# Minibinder design against a CMP/dCMP-type deaminase domain-containing protein

The target was a CMP/dCMP-type deaminase domain-containing protein from the Patescibacteria group.

Target sequence: MLANKNRPSWREYFLKLAEIVKGRSNCLRMSVGVVIVKDKHIISTGYNGTPAGITNCIDGGCKRCKQRHSGELKENERKDLCICIHAEQNALLQTAYHGISTKGAIMYSTTAPCLQCAKHIINAGITEVIFTDNHQDRLGIDLLQKAGIDIEKAR

Starting binder: SEEFFFDPEEIEQAKALVRQIARNDDPDDQGSFNAAVMEILKLGEEYGVSPDEVIELLELLLDVIDQ

Here is the predicted structure of the unmutated complex.
């Protein structure tokens, strides 16, 4: 049976969905979208932003992000005060919230994971990560590779 | 796996439901957006829409929420 040429591949489809999720991000610093997939079904989504019940970052809910945006703080100054949660972390937390296992799942992200998220991805049992845009450094990618997780830049 | 076929009347019905789902979005709670996305994915399966139509429905969700 011939494939329909107008049909996106599963990879293209899930990356497009991650891009759509990214459009919901409320962080002043950057926007990231993630989908977690198991057996070709999305089991969760996540985008970066303030915790539930906290004013959105774009509306001043994270003082550190507001101060960085205004120039009061430098880009890397006082990151320990940032309350915005990464898209990868939020997607994993949604699976925990709903009691869904991520063992053997694939993560699709609009951005390569940072080092902190890579730690969580490894211990969540994610076996593959696919991303479109580079992160500022390679520390997350390097850790995922050391852990034997398949990681690939789609473009 | 099952193939999805486009039906113009079914996609318009799905769009009406997307607008209803968007009214329940809480902009301060990312969990409500995740629930909205998952509900739209279920609608796509129920209405037998194509992957491109699912993308269209999710883009509509974003457009309505941003209003």
């Amino acid at each position: 049976m011939l494939a329909n040429k107008n049909r996106p591949s599963w990879r293209e489809y899930f990356l497009k969905l991650a891009e759509i999720v990214k459009g919901r991000s409320n962080c002043l610093r950057m926007s990231v979208g993630v989908v977690i997939v198991k057996d070709k079904h999305i089991i969760s989504t996540g985008y970066n932003g303030t915790p539930a019940g906290i004013t959105n970052c774009i509306d001043g809910g994270c003082k550190r992000c507001k101060q960085r945006h205004s120039g009061e703080l430098k880009e890397n100054e006082r990151k320990d005060l940032c309350i915005c949660i990464h898209a990868e972390q939020n997607a994993l937390l949604q699976t925990a919230y709903h009691g869904i296992s991520t063992k053997g799942a694939i993560m699709y992200s609009t951005t390569a994971p940072c080092l902190q998220c890579a730690k969580h991805i490894i211990n969540a049992g994610i076996t593959e990560v696919i991303f479109t845009d580079n992160h500022q450094d390679r520390l997350g990618i390097d850790l995922l590779q050391k852990a034997g997780i398949d990681i690939e830049k789609a473009r | 796996s099952e193939e999805f076929f486009f039906d113009p009347e079914e996609i318009e019905q799905a769009k009406a439901l997307v607008r209803q789902i968007a009214r329940n979005d809480d902009p301060d709670d990312q969990g409500s957006f995740n629930a909205a996305v998952m509900e739209i994915l279920k609608l796509g399966e129920e209405y037998g829409v194509s992957p491109d139509e699912v993308i269209e429905l999710l883009e509509l969700l974003l457009d309505v929420i941003d209003q």

All structures and outcomes here were computed predictions of the binding interface, not measurements.

## P to L at position 51

The binder's P51, in helix 4, rested against target P8 and Y13. Mutation to leucine was flagged as making little difference to predicted affinity and was not kept. L51 still met Y13 but exchanged P8 for target W10, perhaps an even trade of nonpolar contacts.

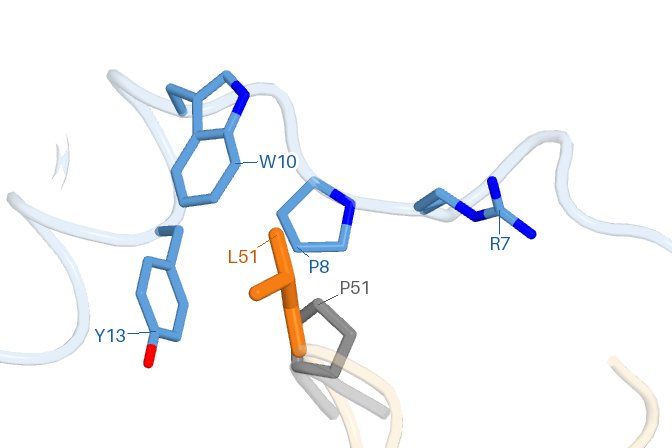
P to L at position 51 beside target P8, W10 and Y13, with the old side chain gray, the new one orange and target residues blue. Throughout, dashed lines are the polar contacts of just the one model drawn; the text follows the consensus of the predictions, so the two can differ.

## Q to F at position 30, F to Y at 33, I to L at 55

In binder helix 3, Q30 hydrogen-bonded to the backbone of target Y47, and F33 lay against target V21, R24 and Y47. I55, in helix 4, touched target Y13, K16 and I20. This candidate was predicted to bind far less tightly than the start and was dropped. It could not be placed reliably, leaving the cause unresolved.

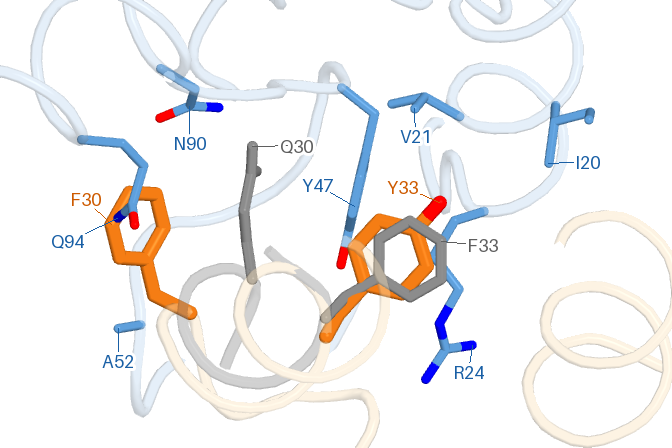
Q to F at position 30 and F to Y at 33, overlaid on the earlier pose near target V21, R24 and Y47.

## L to T at position 62

The binder's L62, in helix 4, contacted target I20, G23 and R24. With threonine introduced, binding was expected to stay about the same, so leucine remained. T62 kept only R24, while binder D66 gained a salt bridge to that arginine, possibly offsetting the reduced packing.

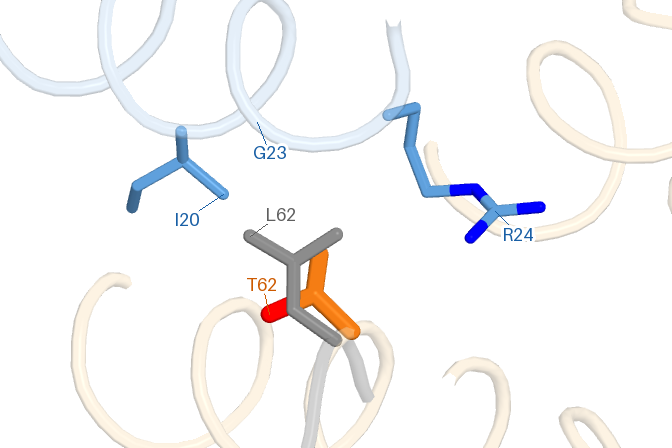
L to T at position 62 beside target I20, G23 and R24.

## Q to W at position 30

Besides its hydrogen bond, binder Q30 packed against target Y47 and N90. With tryptophan, the modelled complex seemed more loosely bound, and the mutation was discarded. W30 reached target A52, N90, L93, Q94 and Y97, but the Y47 bond disappeared, as did bonds from binder P27, D28 and N34. The large ring apparently did not repay the polar contacts it displaced.

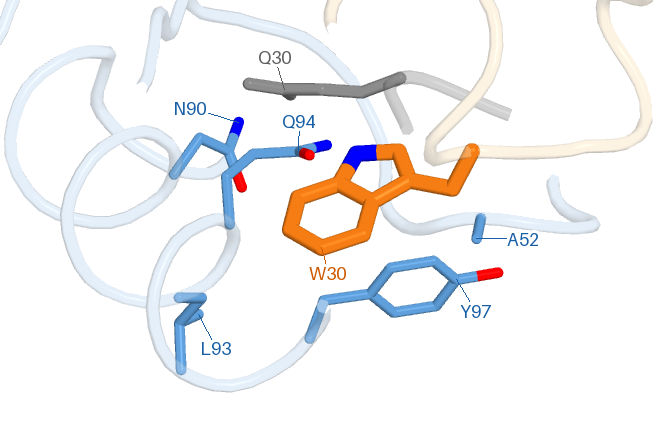
Q to W at position 30 near target N90, L93, Q94 and Y97, with the old binder overlaid on the new pose.

## D to S at position 28, D to F at 29, Q to W at 30

In the binder loop preceding Q30 and its bond to target Y47, D28 shared a backbone hydrogen bond with target G53, and D29 grazed target A52. Together, the mutations produced a large loss in predicted binding and were dropped. No dependable binding geometry emerged. W30 probably contributed, having been unfavorable alone.

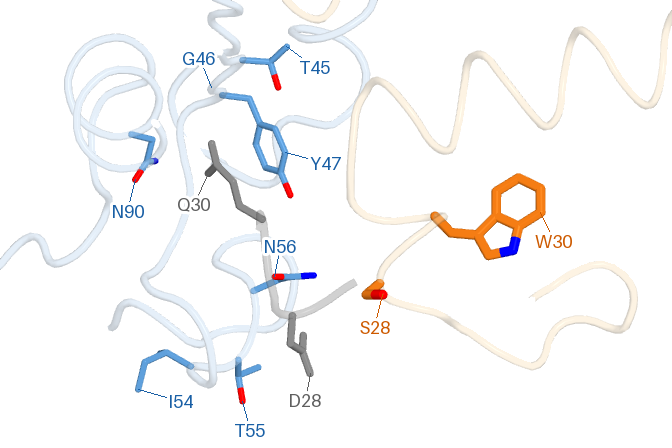
Q to W at position 30 and D to S at 28, overlaid on the earlier pose near target Y47, N56 and N90.

## F to N at position 33

The ring of binder F33 lay against target V21, R24 and Y47. Asparagine was flagged for a large loss of predicted affinity and was not kept. The binder's placement became uncertain, suggesting that this patch needed broad nonpolar packing that a small amide could not supply.

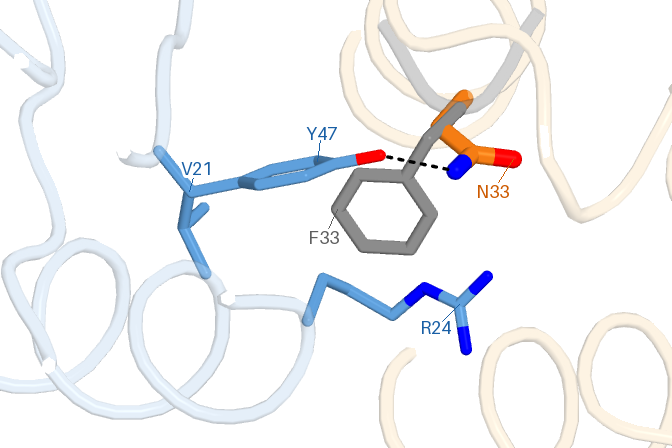
F to N at position 33 beside target V21, R24 and Y47.

## L to Q at position 41, P to L at 51, D to E at 63

The binder's L41, in helix 3, touched target I42. In helix 4, P51 met target P8 and Y13, while D63 had no lasting contact. This candidate was predicted to bind more tightly and became the best design so far.

Q41 packed against target H41 and I42 and hydrogen-bonded to the I42 backbone. L51 met target W10 and Y13, and E63 stayed unengaged. Since L51 alone had been neutral, an amide pairing with the target's strand was the likeliest explanation, although Q41 was not tested alone.

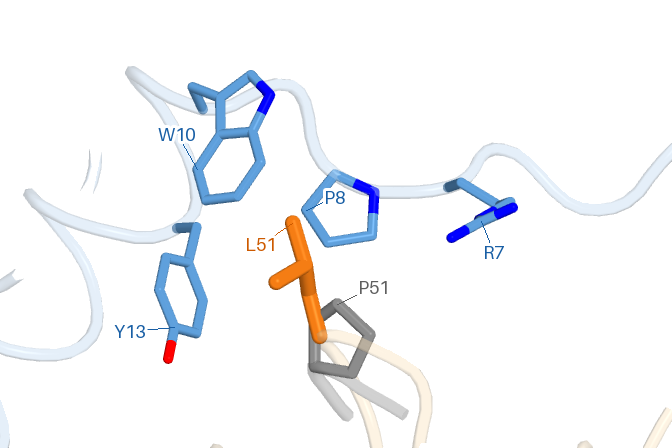
P to L at position 51 beside target P8, W10 and Y13.

## D to N at position 28, Q to L at 41, I to Y at 55

Binder D28 and Q41 bonded to the backbones of target G53 and I42, respectively, and I55 touched target Y13 and K16. With these mutations introduced, binding was expected to weaken greatly, and none was kept. N28 preserved the G53 bond, but L41 lost the I42 bond, and Y55 shifted to target K16 and L17. Binder E45 also lost its bond to target H41, and V54 left target Y13. Disruption along both helices plausibly added up.

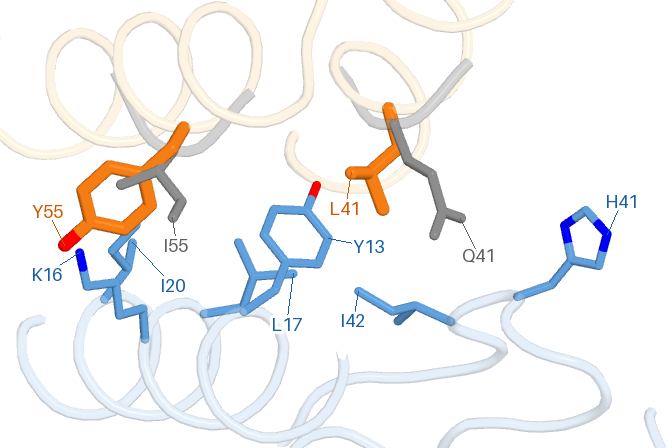
I to Y at position 55 and Q to L at 41 near target Y13, K16, L17, H41 and I42.

## L to T at position 62, in the updated design

Binder L62 now rested against target G23 and R24. With threonine, the modelled complex seemed more tightly bound, and the mutation was carried forward. T62 only brushed target I20, so its contacts did not explain the gain. The same mutation had been neutral earlier, suggesting that its value depended on the surrounding sequence.

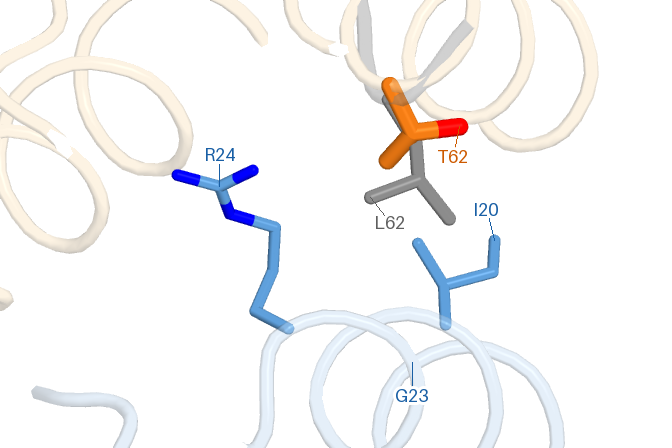
L to T at position 62 beside target I20, G23 and R24.

## Q to E at position 13, M to I at 38, I to L at 65

Binder Q13, in helix 2, had no persistent contact. M38, in helix 3, lay along target I42, I43 and S44, and I65, in helix 4, grazed target R24. The mutations produced no net change in predicted binding and were set aside. E13 remained unengaged, I38 only skimmed the strand, and L65 packed against R24, which lost its salt bridge with binder D25. Gains and losses may have cancelled.

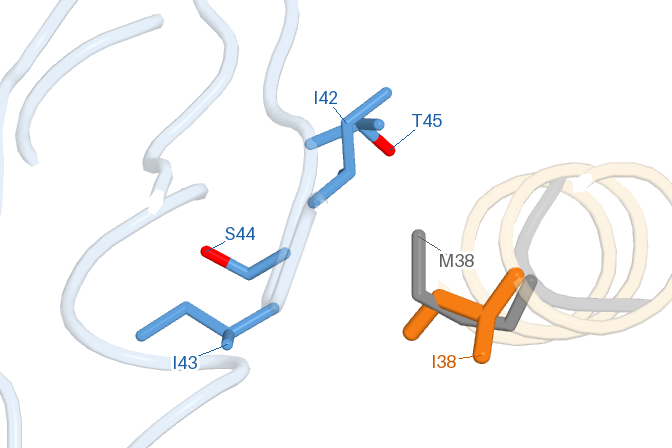
M to I at position 38 beside target I42, I43, S44 and T45.

## V to H at position 37, Q to Y at 41, E to H at 45

Along binder helix 3, V37 touched target T45, Q41 bonded to the target's I42 backbone, and E45 bonded to target H41. The candidate was flagged for a large drop in predicted affinity and discarded. It had no reliable placement; the bulkier rings may have crowded the target's strand while removing established hydrogen bonds.

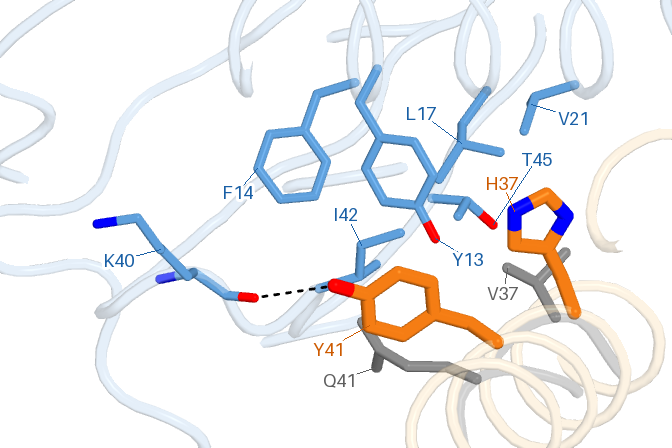
Q to Y at position 41 and V to H at 37 near target L17, I42 and T45.

## Q to E at position 13, M to I at 38, G to E at 48, L to V at 58

Binder Q13 and the loop residue G48 made no lasting contact. M38 covered target I42 through S44, and L58, in helix 4, met target L17 and I20. This candidate was predicted to bind more tightly than the best design so far and replaced it.

V58 kept both partners, I38 touched the strand lightly, and neither glutamate engaged the target. Binder Q30 gained contact with target G46, while binder D25, D28 and D29 lost interactions. These changes offered no clear explanation, and no single mutation could be credited.

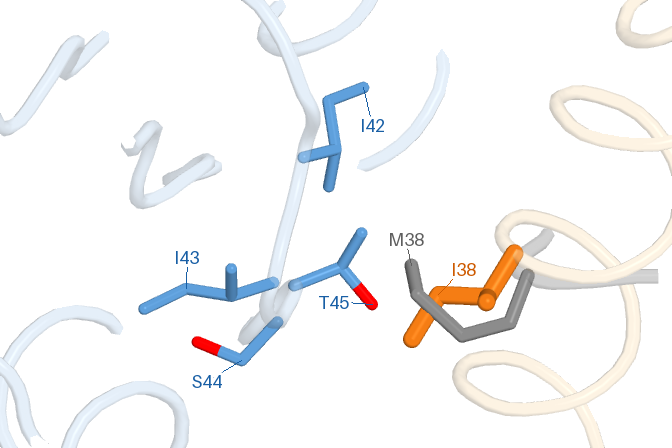
M to I at position 38 beside target I42, I43, S44 and T45.

## I to F at position 38, L to Q at 51, T to L at 62

Binder I38 skimmed target I42 through S44, L51 packed against target P8, W10 and Y13, and T62 brushed target I20 and R24. With the mutations introduced, binding was expected to weaken, so they were dropped. F38 packed along the strand and reached target H98, and L62 made fuller contact, but Q51 lost W10. A polar residue on that nonpolar patch, or the reversal of T62, may have outweighed the added packing.

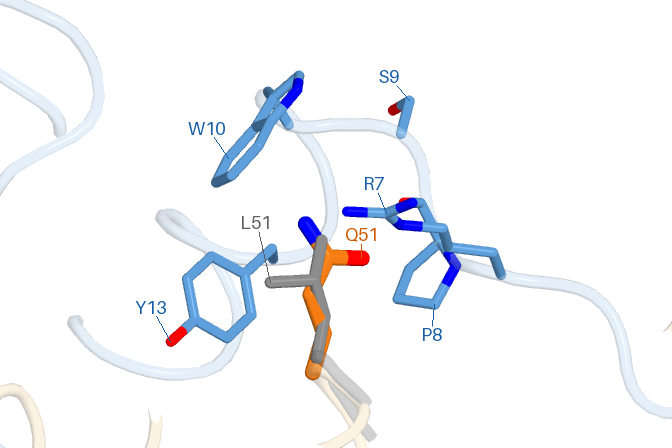
L to Q at position 51 beside target P8, W10 and Y13.

## E to T at position 2, F to Y at 4, F to D at 6, N to T at 34

Of these binder helix 1 residues, only F6 grazed the target, at K5. N34, in helix 3, hydrogen-bonded to target T45 and Q94. With the mutations, the modelled complex seemed about as tightly bound, and they were not adopted. The new helix 1 residues stayed unengaged. T34 lost Q94 but kept the T45 bonds and met target S44, suggesting that another small polar residue could serve here.

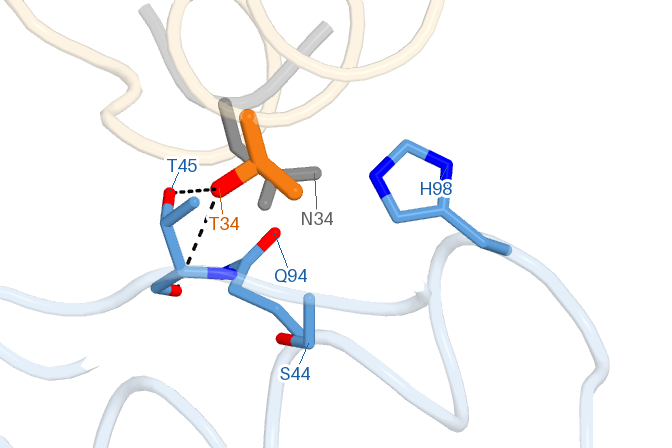
N to T at position 34 beside target S44, T45, Q94 and H98.

## E to Q at position 3, P to Q at 27, V to F at 54

Binder E3, in helix 1, brushed target R7. The loop residue P27 bonded through its backbone to target R24, and V54, in helix 4, touched target Y13. The mutations produced a loss in predicted binding and were not kept. Q3 made only glancing contacts, Q27 had no steady partner, and F54 moved to target L17 and I42. Binder L51 and D52 both left target P8, so the larger ring may have shifted helix 4.

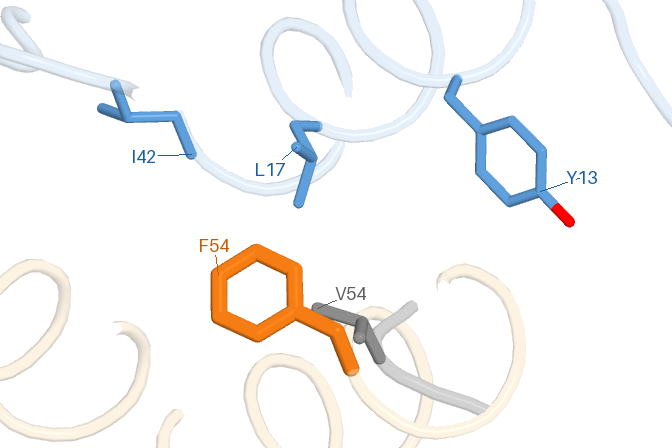
V to F at position 54 beside target Y13, L17 and I42.

## Q to P at position 30, I to S at 38, Q to F at 41, L to F at 51

Binder Q30 and Q41 bonded to the target backbone at Y47 and I42, respectively. I38 skimmed the strand, and L51 met target P8, W10 and Y13. This candidate was flagged for a large loss of predicted affinity and discarded. Its position on the target was uncertain. Removing both glutamine amides was a plausible cause, and proline may also have disturbed helix 3.

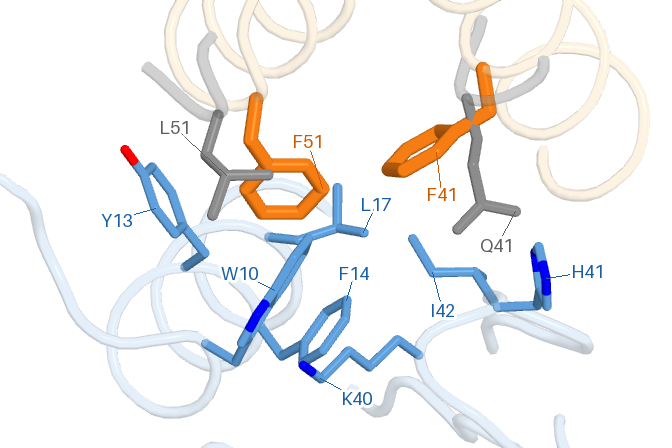
L to F at position 51 and Q to F at 41 near target W10, Y13, H41 and I42.

## F to Y at position 4, E to G at 10, A to P at 14

Binder F4 in helix 1, E10 in the following loop and A14 in helix 2 all lacked steady target contacts. This candidate was predicted to bind more tightly than the best design so far and was adopted. The new residues were also unengaged, although binder D25 regained its salt bridge to target R24 and Q30 lost contact with target G46. The effect was presumably indirect, perhaps through glycine and proline altering the binder's backbone.

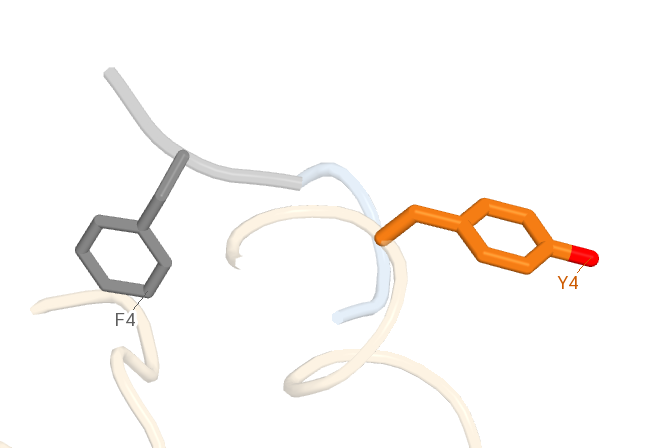
F to Y at position 4, with the old binder overlaid on the new pose and no target residue close enough to draw.

## The final design

That last candidate was the best overall, with a confidently modelled interface and far better predicted binding than the start. Its changed residues were Y4, G10, E13, P14, I38, Q41, E48, L51, V58, T62 and E63.

Final binder: SEEYFFDPEGIEEPKALVRQIARNDDPDDQGSFNAAVIEIQKLGEEYEVSLDEVIELVELLTEVIDQ

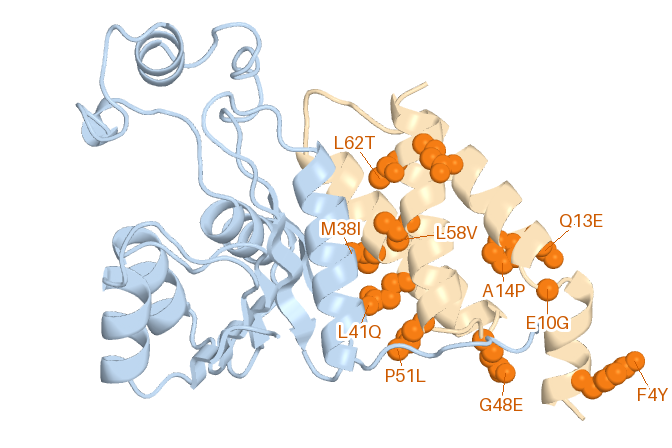
The final complex, with the target pale blue, the binder pale orange and side chains that differ from the start as orange spheres.

## What the target wanted from a binder

Along binder helix 3, the predictions favored polar side chains that could hydrogen-bond to the target's strand backbone: Q30 to Y47, N34 to T45 and Q41 to I42. Threonine appeared tolerable at position 34, and binder E45 added a bond to target H41. Between these bonds, binder F33 supplied a nonpolar ring against target V21 and R24, and the compact V37 sat against target T45.

Along helix 4, they favored modest aliphatic side chains: L51 on target P8, W10 and Y13, V54 and I55 on target Y13, and V58 on target L17 and I20. Threonine matched or bettered leucine at position 62, depending on context. The binder's acidic D25 and D66 paired with target R24 in the final model, although one improved candidate had lacked the D25 bridge.

The predictions argued most directly against tryptophan at binder position 30 and asparagine at 33. Rings at 37, 41, 54 and 55 also appeared only in poorer candidates, though always alongside other mutations. Extra packing was no guarantee of better predicted binding, and every improved candidate retained Q30, F33, N34 and Q41.